# Mutating a minibinder against a Spirosoma OmpA family protein

The target, an OmpA family protein from Spirosoma: MFTPISLYFPLNEANYINTGETKKFFKEASGYLRKHKNRKLLVTGYTDNAGPSDVNQRLSRERANSVKQKLRKSGIRTDQITVVAKGEKDPKYSNDTREGRKANRRVSVVVQ

The starting minibinder: SEEEELIRELLANKGTFAKQIPEIGMVIFLELSDSGEFSVYTVRPKRSSTVRVTKEQFLRLFRRLKREEEEDEDDQ

A model of the two together, with the target as the first chain:
Amino acid sequence: MFTPISLYFPLNEANYINTGETKKFFKEASGYLRKHKNRKLLVTGYTDNAGPSDVNQRLSRERANSVKQKLRKSGIRTDQITVVAKGEKDPKYSNDTREGRKANRRVSVVVQ
Amino acid sequence: SEEEELIRELLANKGTFAKQIPEIGMVIFLELSDSGEFSVYTVRPKRSSTVRVTKEQFLRLFRRLKREEEEDEDDQ
Repeated sequence: MFTPISLYFPLNEANYINTGETKKFFKEASGYLRKHKNRKLLVTGYTDNAGPSDVNQRLSRERANSVKQKLRKSGIRTDQITVVAKGEKDPKYSNDTREGRKANRRVSVVVQ
Repeated sequence: SEEEELIRELLANKGTFAKQIPEIGMVIFLELSDSGEFSVYTVRPKRSSTVRVTKEQFLRLFRRLKREEEEDEDDQ
């Protein structure tokens, strides 16, 4: 079973910071989903709590779509990827610290 | 030099390297700021910290984390 993975983003950007864990996840998930056509990825975009909610909603969608494109390039079919944009909702880290806001700028990828 | 290669790699990635431990929701950011400062951000859902470090301390940690990445890739 896959542990959910996060991709992290610089402030106001839709291009993620690559990590070794991300590369490993994409490789393993691609192989797994090729074998399991009924399984899907849920790709959820997030922001920190700074700025207007409508801007944050749009940015979170841009982030999620950017990750979706990378997943497609890794060989994962479009019909196995669902995108959700949450803006600043449902933060995983504290928005009260700079460090937490930095980590809330993320996309979560979950095998459903 | 190795140091110069590490710095170039870091700057090519917008001055930031990240290592995550997804099982506990932890991420470590190693960041070289525009002003030339080296910082380590350790972030968990419940607790985080930031420490400004020397270039030597930063590169020592960066080398270690990159080595761990390469070893993890060999498990595939």

Every structure and binding outcome here is a computed prediction, and none comes from an experiment.

## 1. What do A to P at position 18 and R to L at position 44 do?

Predicted affinity rises, and this design becomes the running best. In the binder's first strand, A18 only grazes the target, whereas P18 rests against target Y8, I17 and T19. Position 44 just brushes target Y93 either way. Proline's ring may fill the space better, but neither mutation is tested alone.

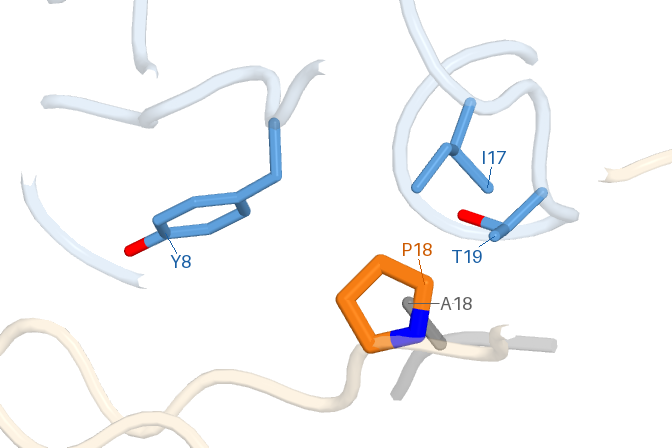
A to P at position 18 beside target Y8, I17 and T19, with the old side chain gray, the new one orange and the target blue. Here and below, any dashes link polar atoms that lie close in one sampled model; the text counts only contacts that most of the models share.

## 2. How does V to L at position 27 fare?

Predicted affinity falls sharply. This second-strand residue keeps touching target Y8 and now reaches A103, but the binder loses backbone hydrogen bonds to target E21 and Y93. The longer side chain may nudge the strands out of position.

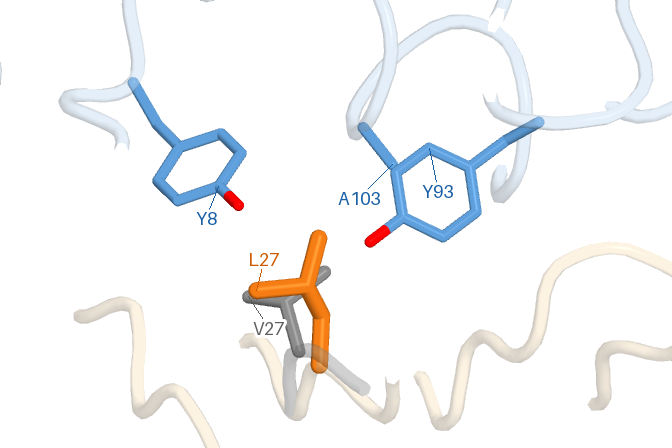
V to L at position 27, with target Y8, Y93 and A103.

## 3. What about P to Q at position 45 with E to L at position 69?

There is a large fall in predicted affinity, and no reliable bound structure emerges. The binder's loop residue P45 lies against target Y93, while E69, in its second helix, hydrogen-bonds to the backbone of target G20. Losing either the rigid ring or the polar group could be responsible.

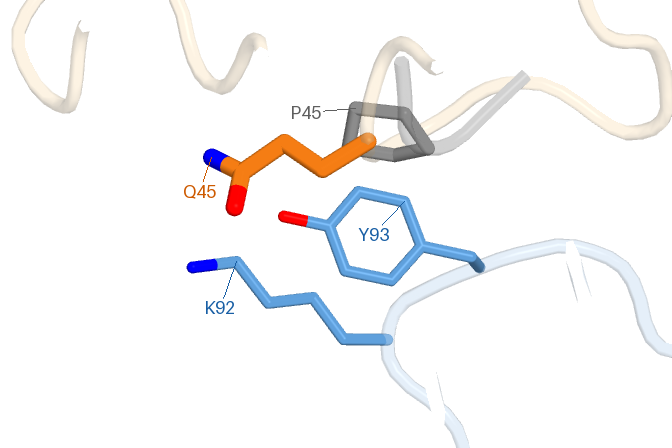
P to Q at position 45, with target K92 and Y93.

## 4. What follows from Q to M at position 20 and E to G at position 23?

Predicted affinity drops steeply, leaving the binder's placement uncertain. Binder Q20 hydrogen-bonds to the backbone of target S6, a bond methionine's side chain is poorly suited to make. Binder E23 hardly meets target T3, though glycine could loosen its loop.

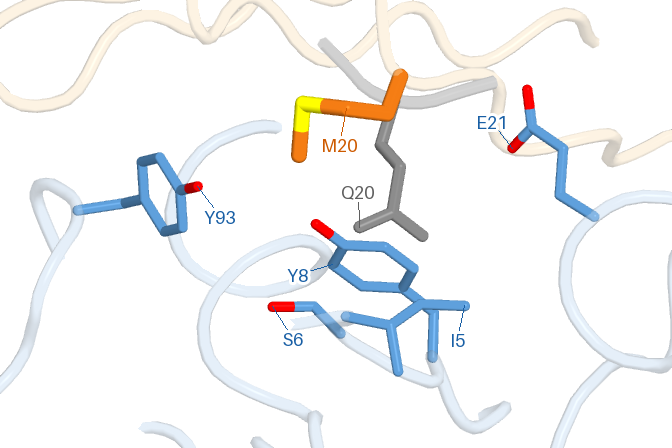
Q to M at position 20, with target I5, S6, Y8 and E21.

## 5. Does D to W at position 72 matter?

Predicted affinity holds steady, so the mutation is not kept. In the binder's second helix, D72 touches target K24, and tryptophan reaches E21 as well. The wider contact brings no evident benefit.

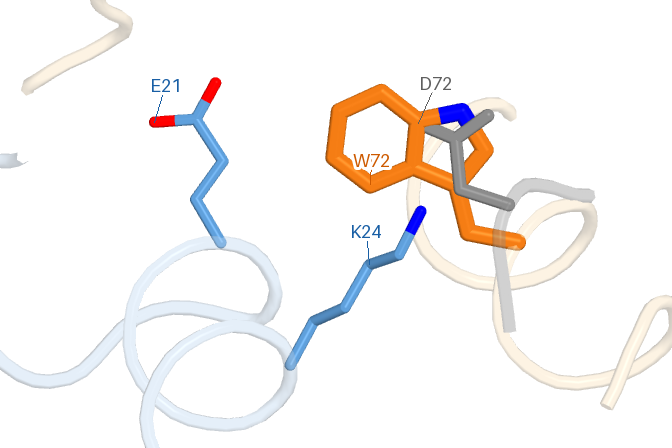
D to W at position 72, with target E21 and K24.

## 6. What happens with Y to L at position 41?

Predicted affinity rises strongly, giving a new running best that also carries P18 and L44. Both side chains at this third-strand position lie against target E99 and K102. With leucine, however, binder T16 also reaches K102, and binder S48 gains a hydrogen bond to target T97. The smaller side chain may let its neighbours settle closer while still covering the nonpolar stems of those charged residues.

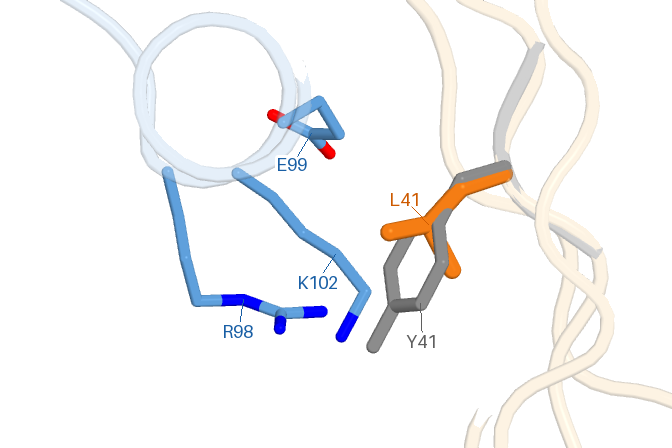
Y to L at position 41, with target R98, E99 and K102.

## 7. What comes of K to S at position 14 and P to G at position 45?

The pair brings a steep fall in predicted affinity and no dependable binding position. Binder K14 touches target P10 and forms a salt bridge with E13, which neutral serine cannot replace. Glycine removes the ring that meets target Y93. Either loop change could matter.

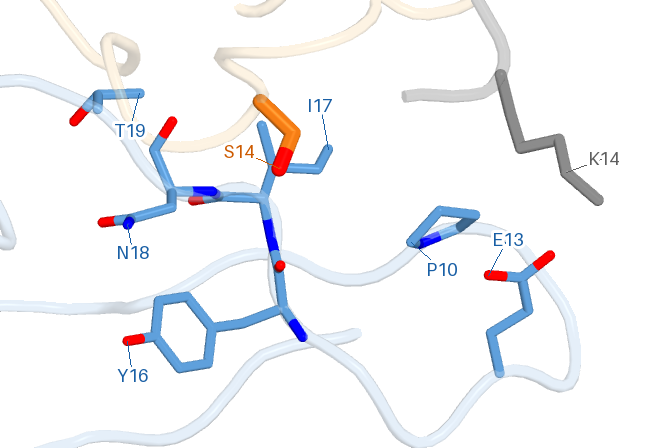
K to S at position 14, overlaid on the earlier pose, with target P10, E13 and I17.

## 8. How does L to M at position 44 compare?

Predicted affinity is essentially unchanged, and L44 stays. Both side chains only skim target Y93, which may explain the indifference.

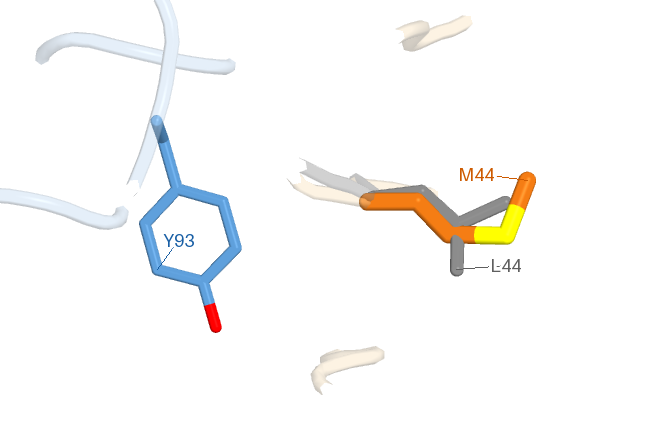
L to M at position 44, with target Y93.

## 9. What does P to F at position 45 do?

Predicted affinity falls a long way, and the complex cannot be modelled with confidence. This time the proline beside target Y93 is the only residue replaced. Together with the glutamine and glycine designs, this suggests that the loop relies on proline's compact shape or backbone constraint.

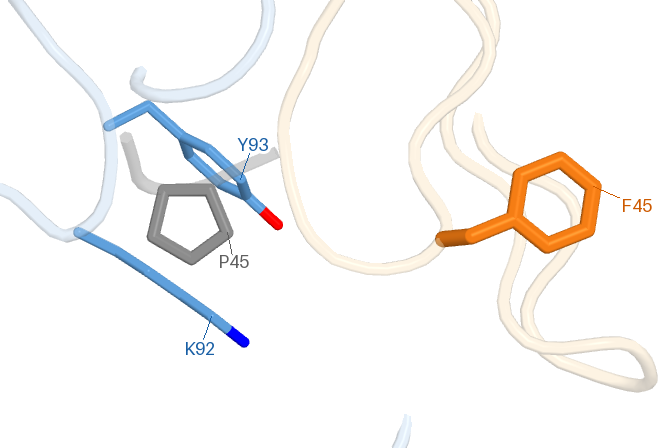
P to F at position 45, overlaid on the earlier pose, with target K92 and Y93.

## 10. And N to L at position 13?

A large fall in predicted affinity follows. In the binder's first helix, N13 rests on target I17, but leucine finds no lasting contact. Binder K14 also lets go of target P10 and E13, and binder T16 of I17. Asparagine may help shape this whole stretch.

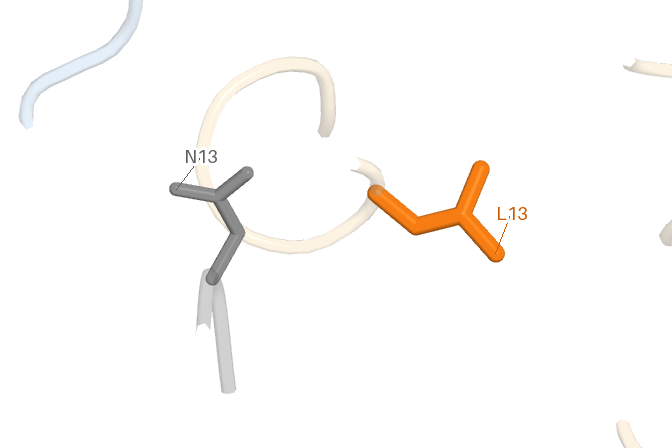
N to L at position 13, with the old binder overlaid on the new pose and no target residue near enough to draw.

## 11. How do N to W at position 13 and T to K at position 50 fare?

Predicted affinity plunges, and no trustworthy pose remains. Bulky tryptophan replaces the asparagine beside target I17, while lysine replaces a fourth-strand threonine that hydrogen-bonds to target E99. Lysine might pair with that glutamate, but any benefit could be masked by the mutation at the sensitive position 13.

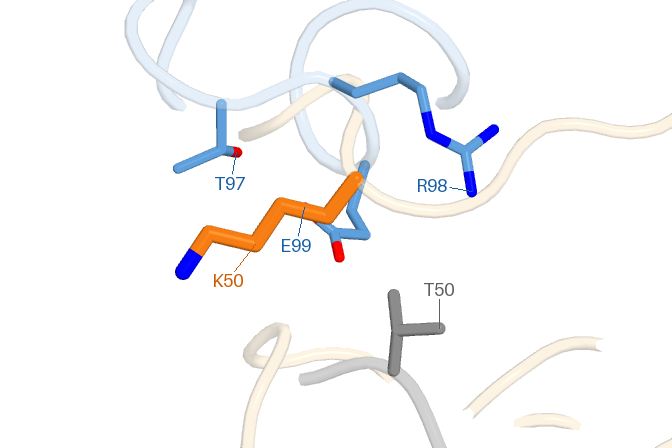
T to K at position 50, overlaid on the earlier pose, with target T97, R98 and E99.

## 12. What is the effect of G to R at position 25?

Predicted affinity barely moves, so G25 stays. The glycine, in the binder's second strand, makes a backbone hydrogen bond to target Y93, whereas arginine only brushes K92 and Y93. Binder Q20 loses its backbone bond to target E21, but binder V27 gains contact with Y93, perhaps compensating.

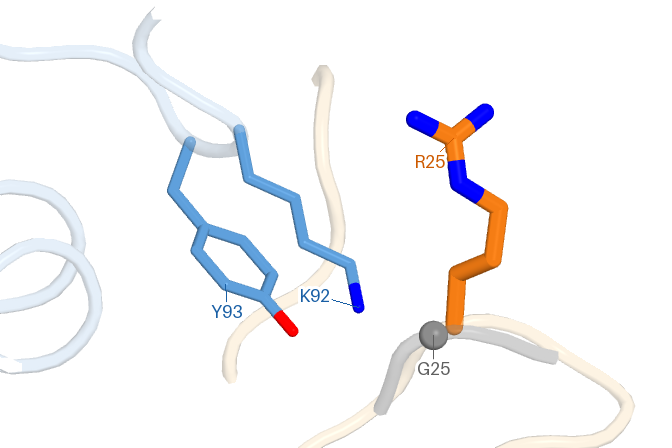
G to R at position 25, with target K92 and Y93.

## 13. What about E to D at position 69 with E to A at position 73?

The running best stands, as predicted affinity stays level. The shorter D69 still touches target G20, but loses the hydrogen bond and sits near the like charge of target E21. Position 73 remains peripheral. New contacts from binder K19 and Q20 to target E21, and from binder D72 to K24, may offset the loss.

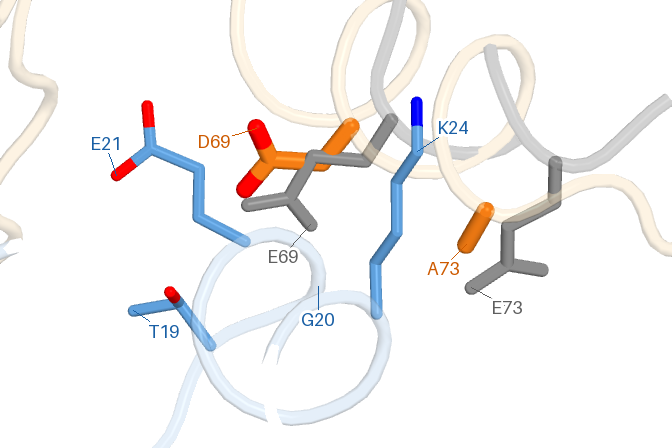
E to D at position 69 and E to A at position 73, with target G20, E21 and K24.

## 14. What do L to M at position 41 and E to I at position 69 do?

Predicted affinity falls. Methionine still covers target E99 and K102, but the bond from binder S48 to target T97 disappears. Isoleucine touches target G20 and E21 without glutamate's hydrogen bond. The added nonpolar contact apparently cannot make up for these losses, though the mutations' separate effects are unknown.

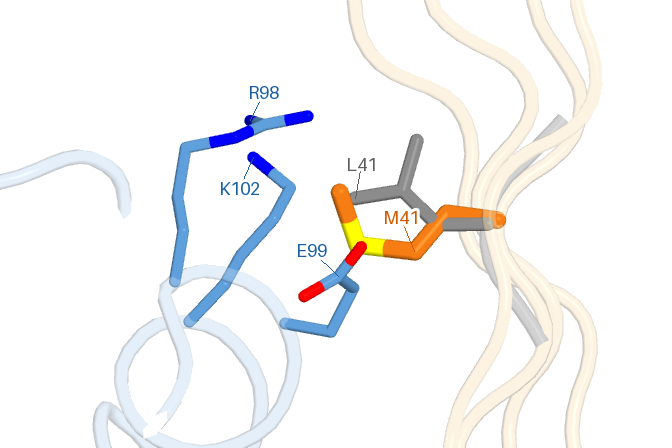
L to M at position 41, with target R98, E99 and K102.

## 15. Does V to I at position 43 make a difference?

No real change appears in predicted affinity, and V43 stays. Both third-strand side chains nestle against target Y93, E99 and A103, so the site seems to accept an extra carbon without rewarding it.

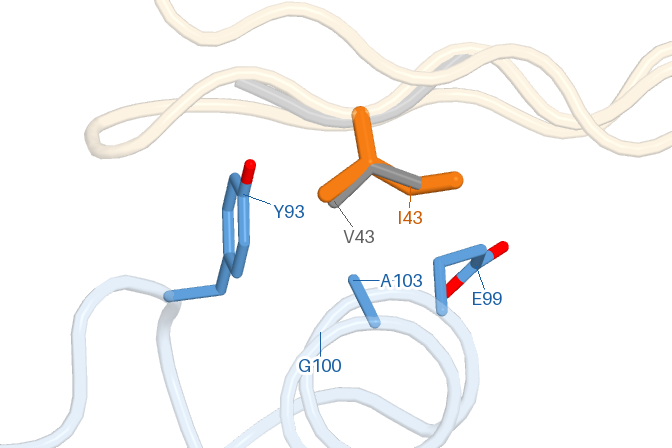
V to I at position 43, with target Y93, E99 and A103.

## 16. What happens with L to I at position 44 and E to D at position 69?

Together they lower predicted affinity. Position 44 still only grazes target Y93. Binder D69 again gives up the bond to target G20 and lies near E21, this time without the new contacts of design 13. That is a plausible cause, although isoleucine may contribute.

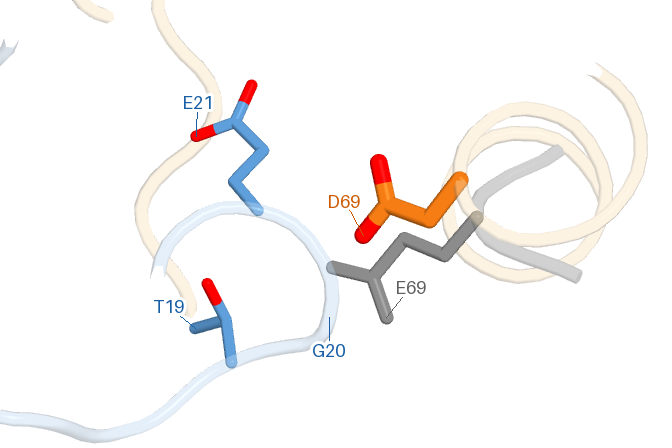
E to D at position 69, with target T19, G20 and E21.

## 17. How do V to I at position 27 and E to Y at position 31 fare?

Predicted affinity falls heavily, with no convincing bound arrangement. Isoleucine adds bulk beside target Y8, where leucine also fared poorly. Tyrosine removes the charge that lets binder E31, on the same strand, form salt bridges with target R98 and K102. Either could explain the result.

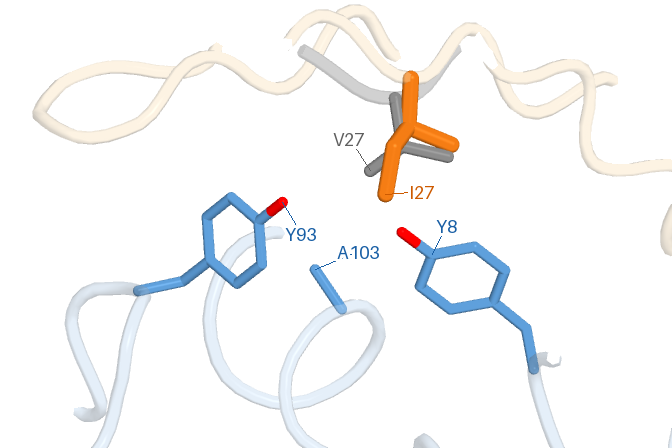
V to I at position 27, overlaid on the earlier pose, with target Y8, Y93 and A103.

## 18. What does T to P at position 50 do?

Predicted affinity goes down. Proline touches target E99 but cannot donate threonine's hydrogen bond, and neighbouring binder S48 loses its bond to target T97. This patch appears to prefer polar partners.

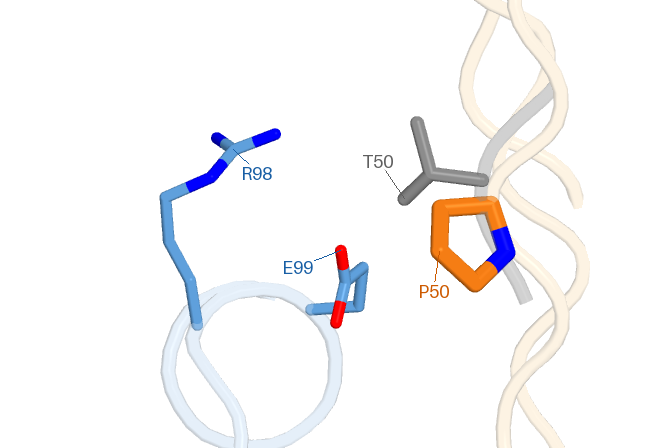
T to P at position 50, with target R98 and E99.

## 19. What comes of K to M at position 14 and E to Y at position 31?

The fall in predicted affinity is large, and the binder has no well-defined pose. Both mutations remove charges, ruling out the salt bridges from binder K14 to target E13 and from binder E31 to target R98 and K102. Their individual costs cannot be separated.

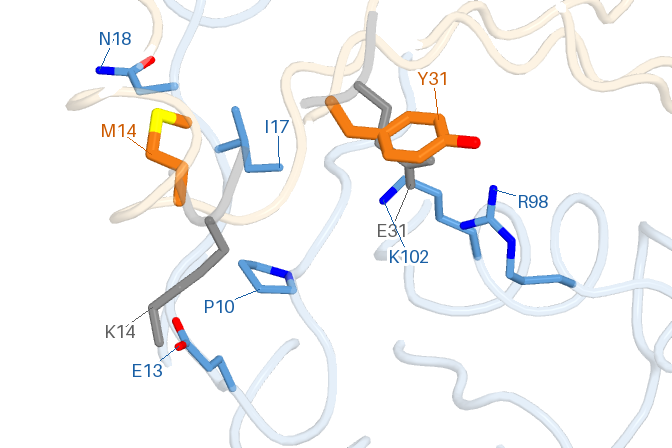
K to M at position 14 and E to Y at position 31, overlaid on the earlier pose, with target E13, R98 and K102.

## What this target wants from a binder

The overall best is design 6, with P18, L41 and L44. Its modelled interface is confident, and its predicted affinity is far above that of the start.

Its sequence: SEEEELIRELLANKGTFPKQIPEIGMVIFLELSDSGEFSVLTVLPKRSSTVRVTKEQFLRLFRRLKREEEEDEDDQ

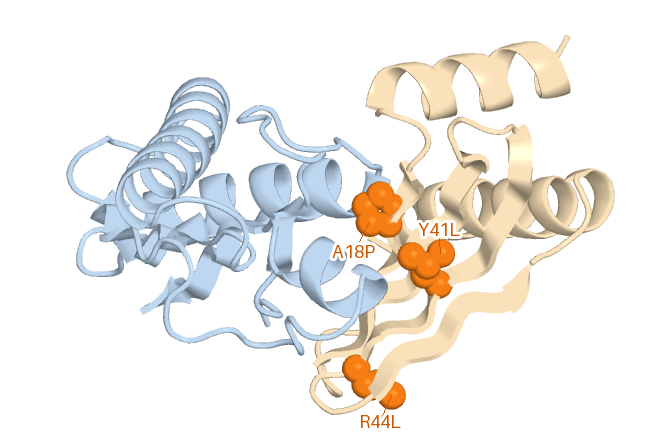
The final complex, with the target pale blue, the binder pale orange and side chains that differ from the start as orange spheres.

The predictions favor modestly sized nonpolar side chains at the centre. Binder P18, V27 and the untested F29 gather around target Y8, while valine or isoleucine at 43 meets target Y93, E99 and A103. Leucine at 41, against target E99 and K102, is the clearest single gain.

Around that centre, they favor keeping polar partners: binder K14 for target E13, E31 for target R98 and K102, Q20 and E69 for the target backbone at S6 and G20, and S48 and T50 for target T97 and E99. Most of this evidence comes from paired mutations, so individual contributions are uncertain.

Single mutations argue against leucine at binder positions 13 and 27, phenylalanine in place of P45, and proline at 50. Positions 25, 44 and 72 accept the single mutations tried, without gain. Overall, the predictions favor a close fit that preserves hydrogen bonds and salt bridges over added bulk.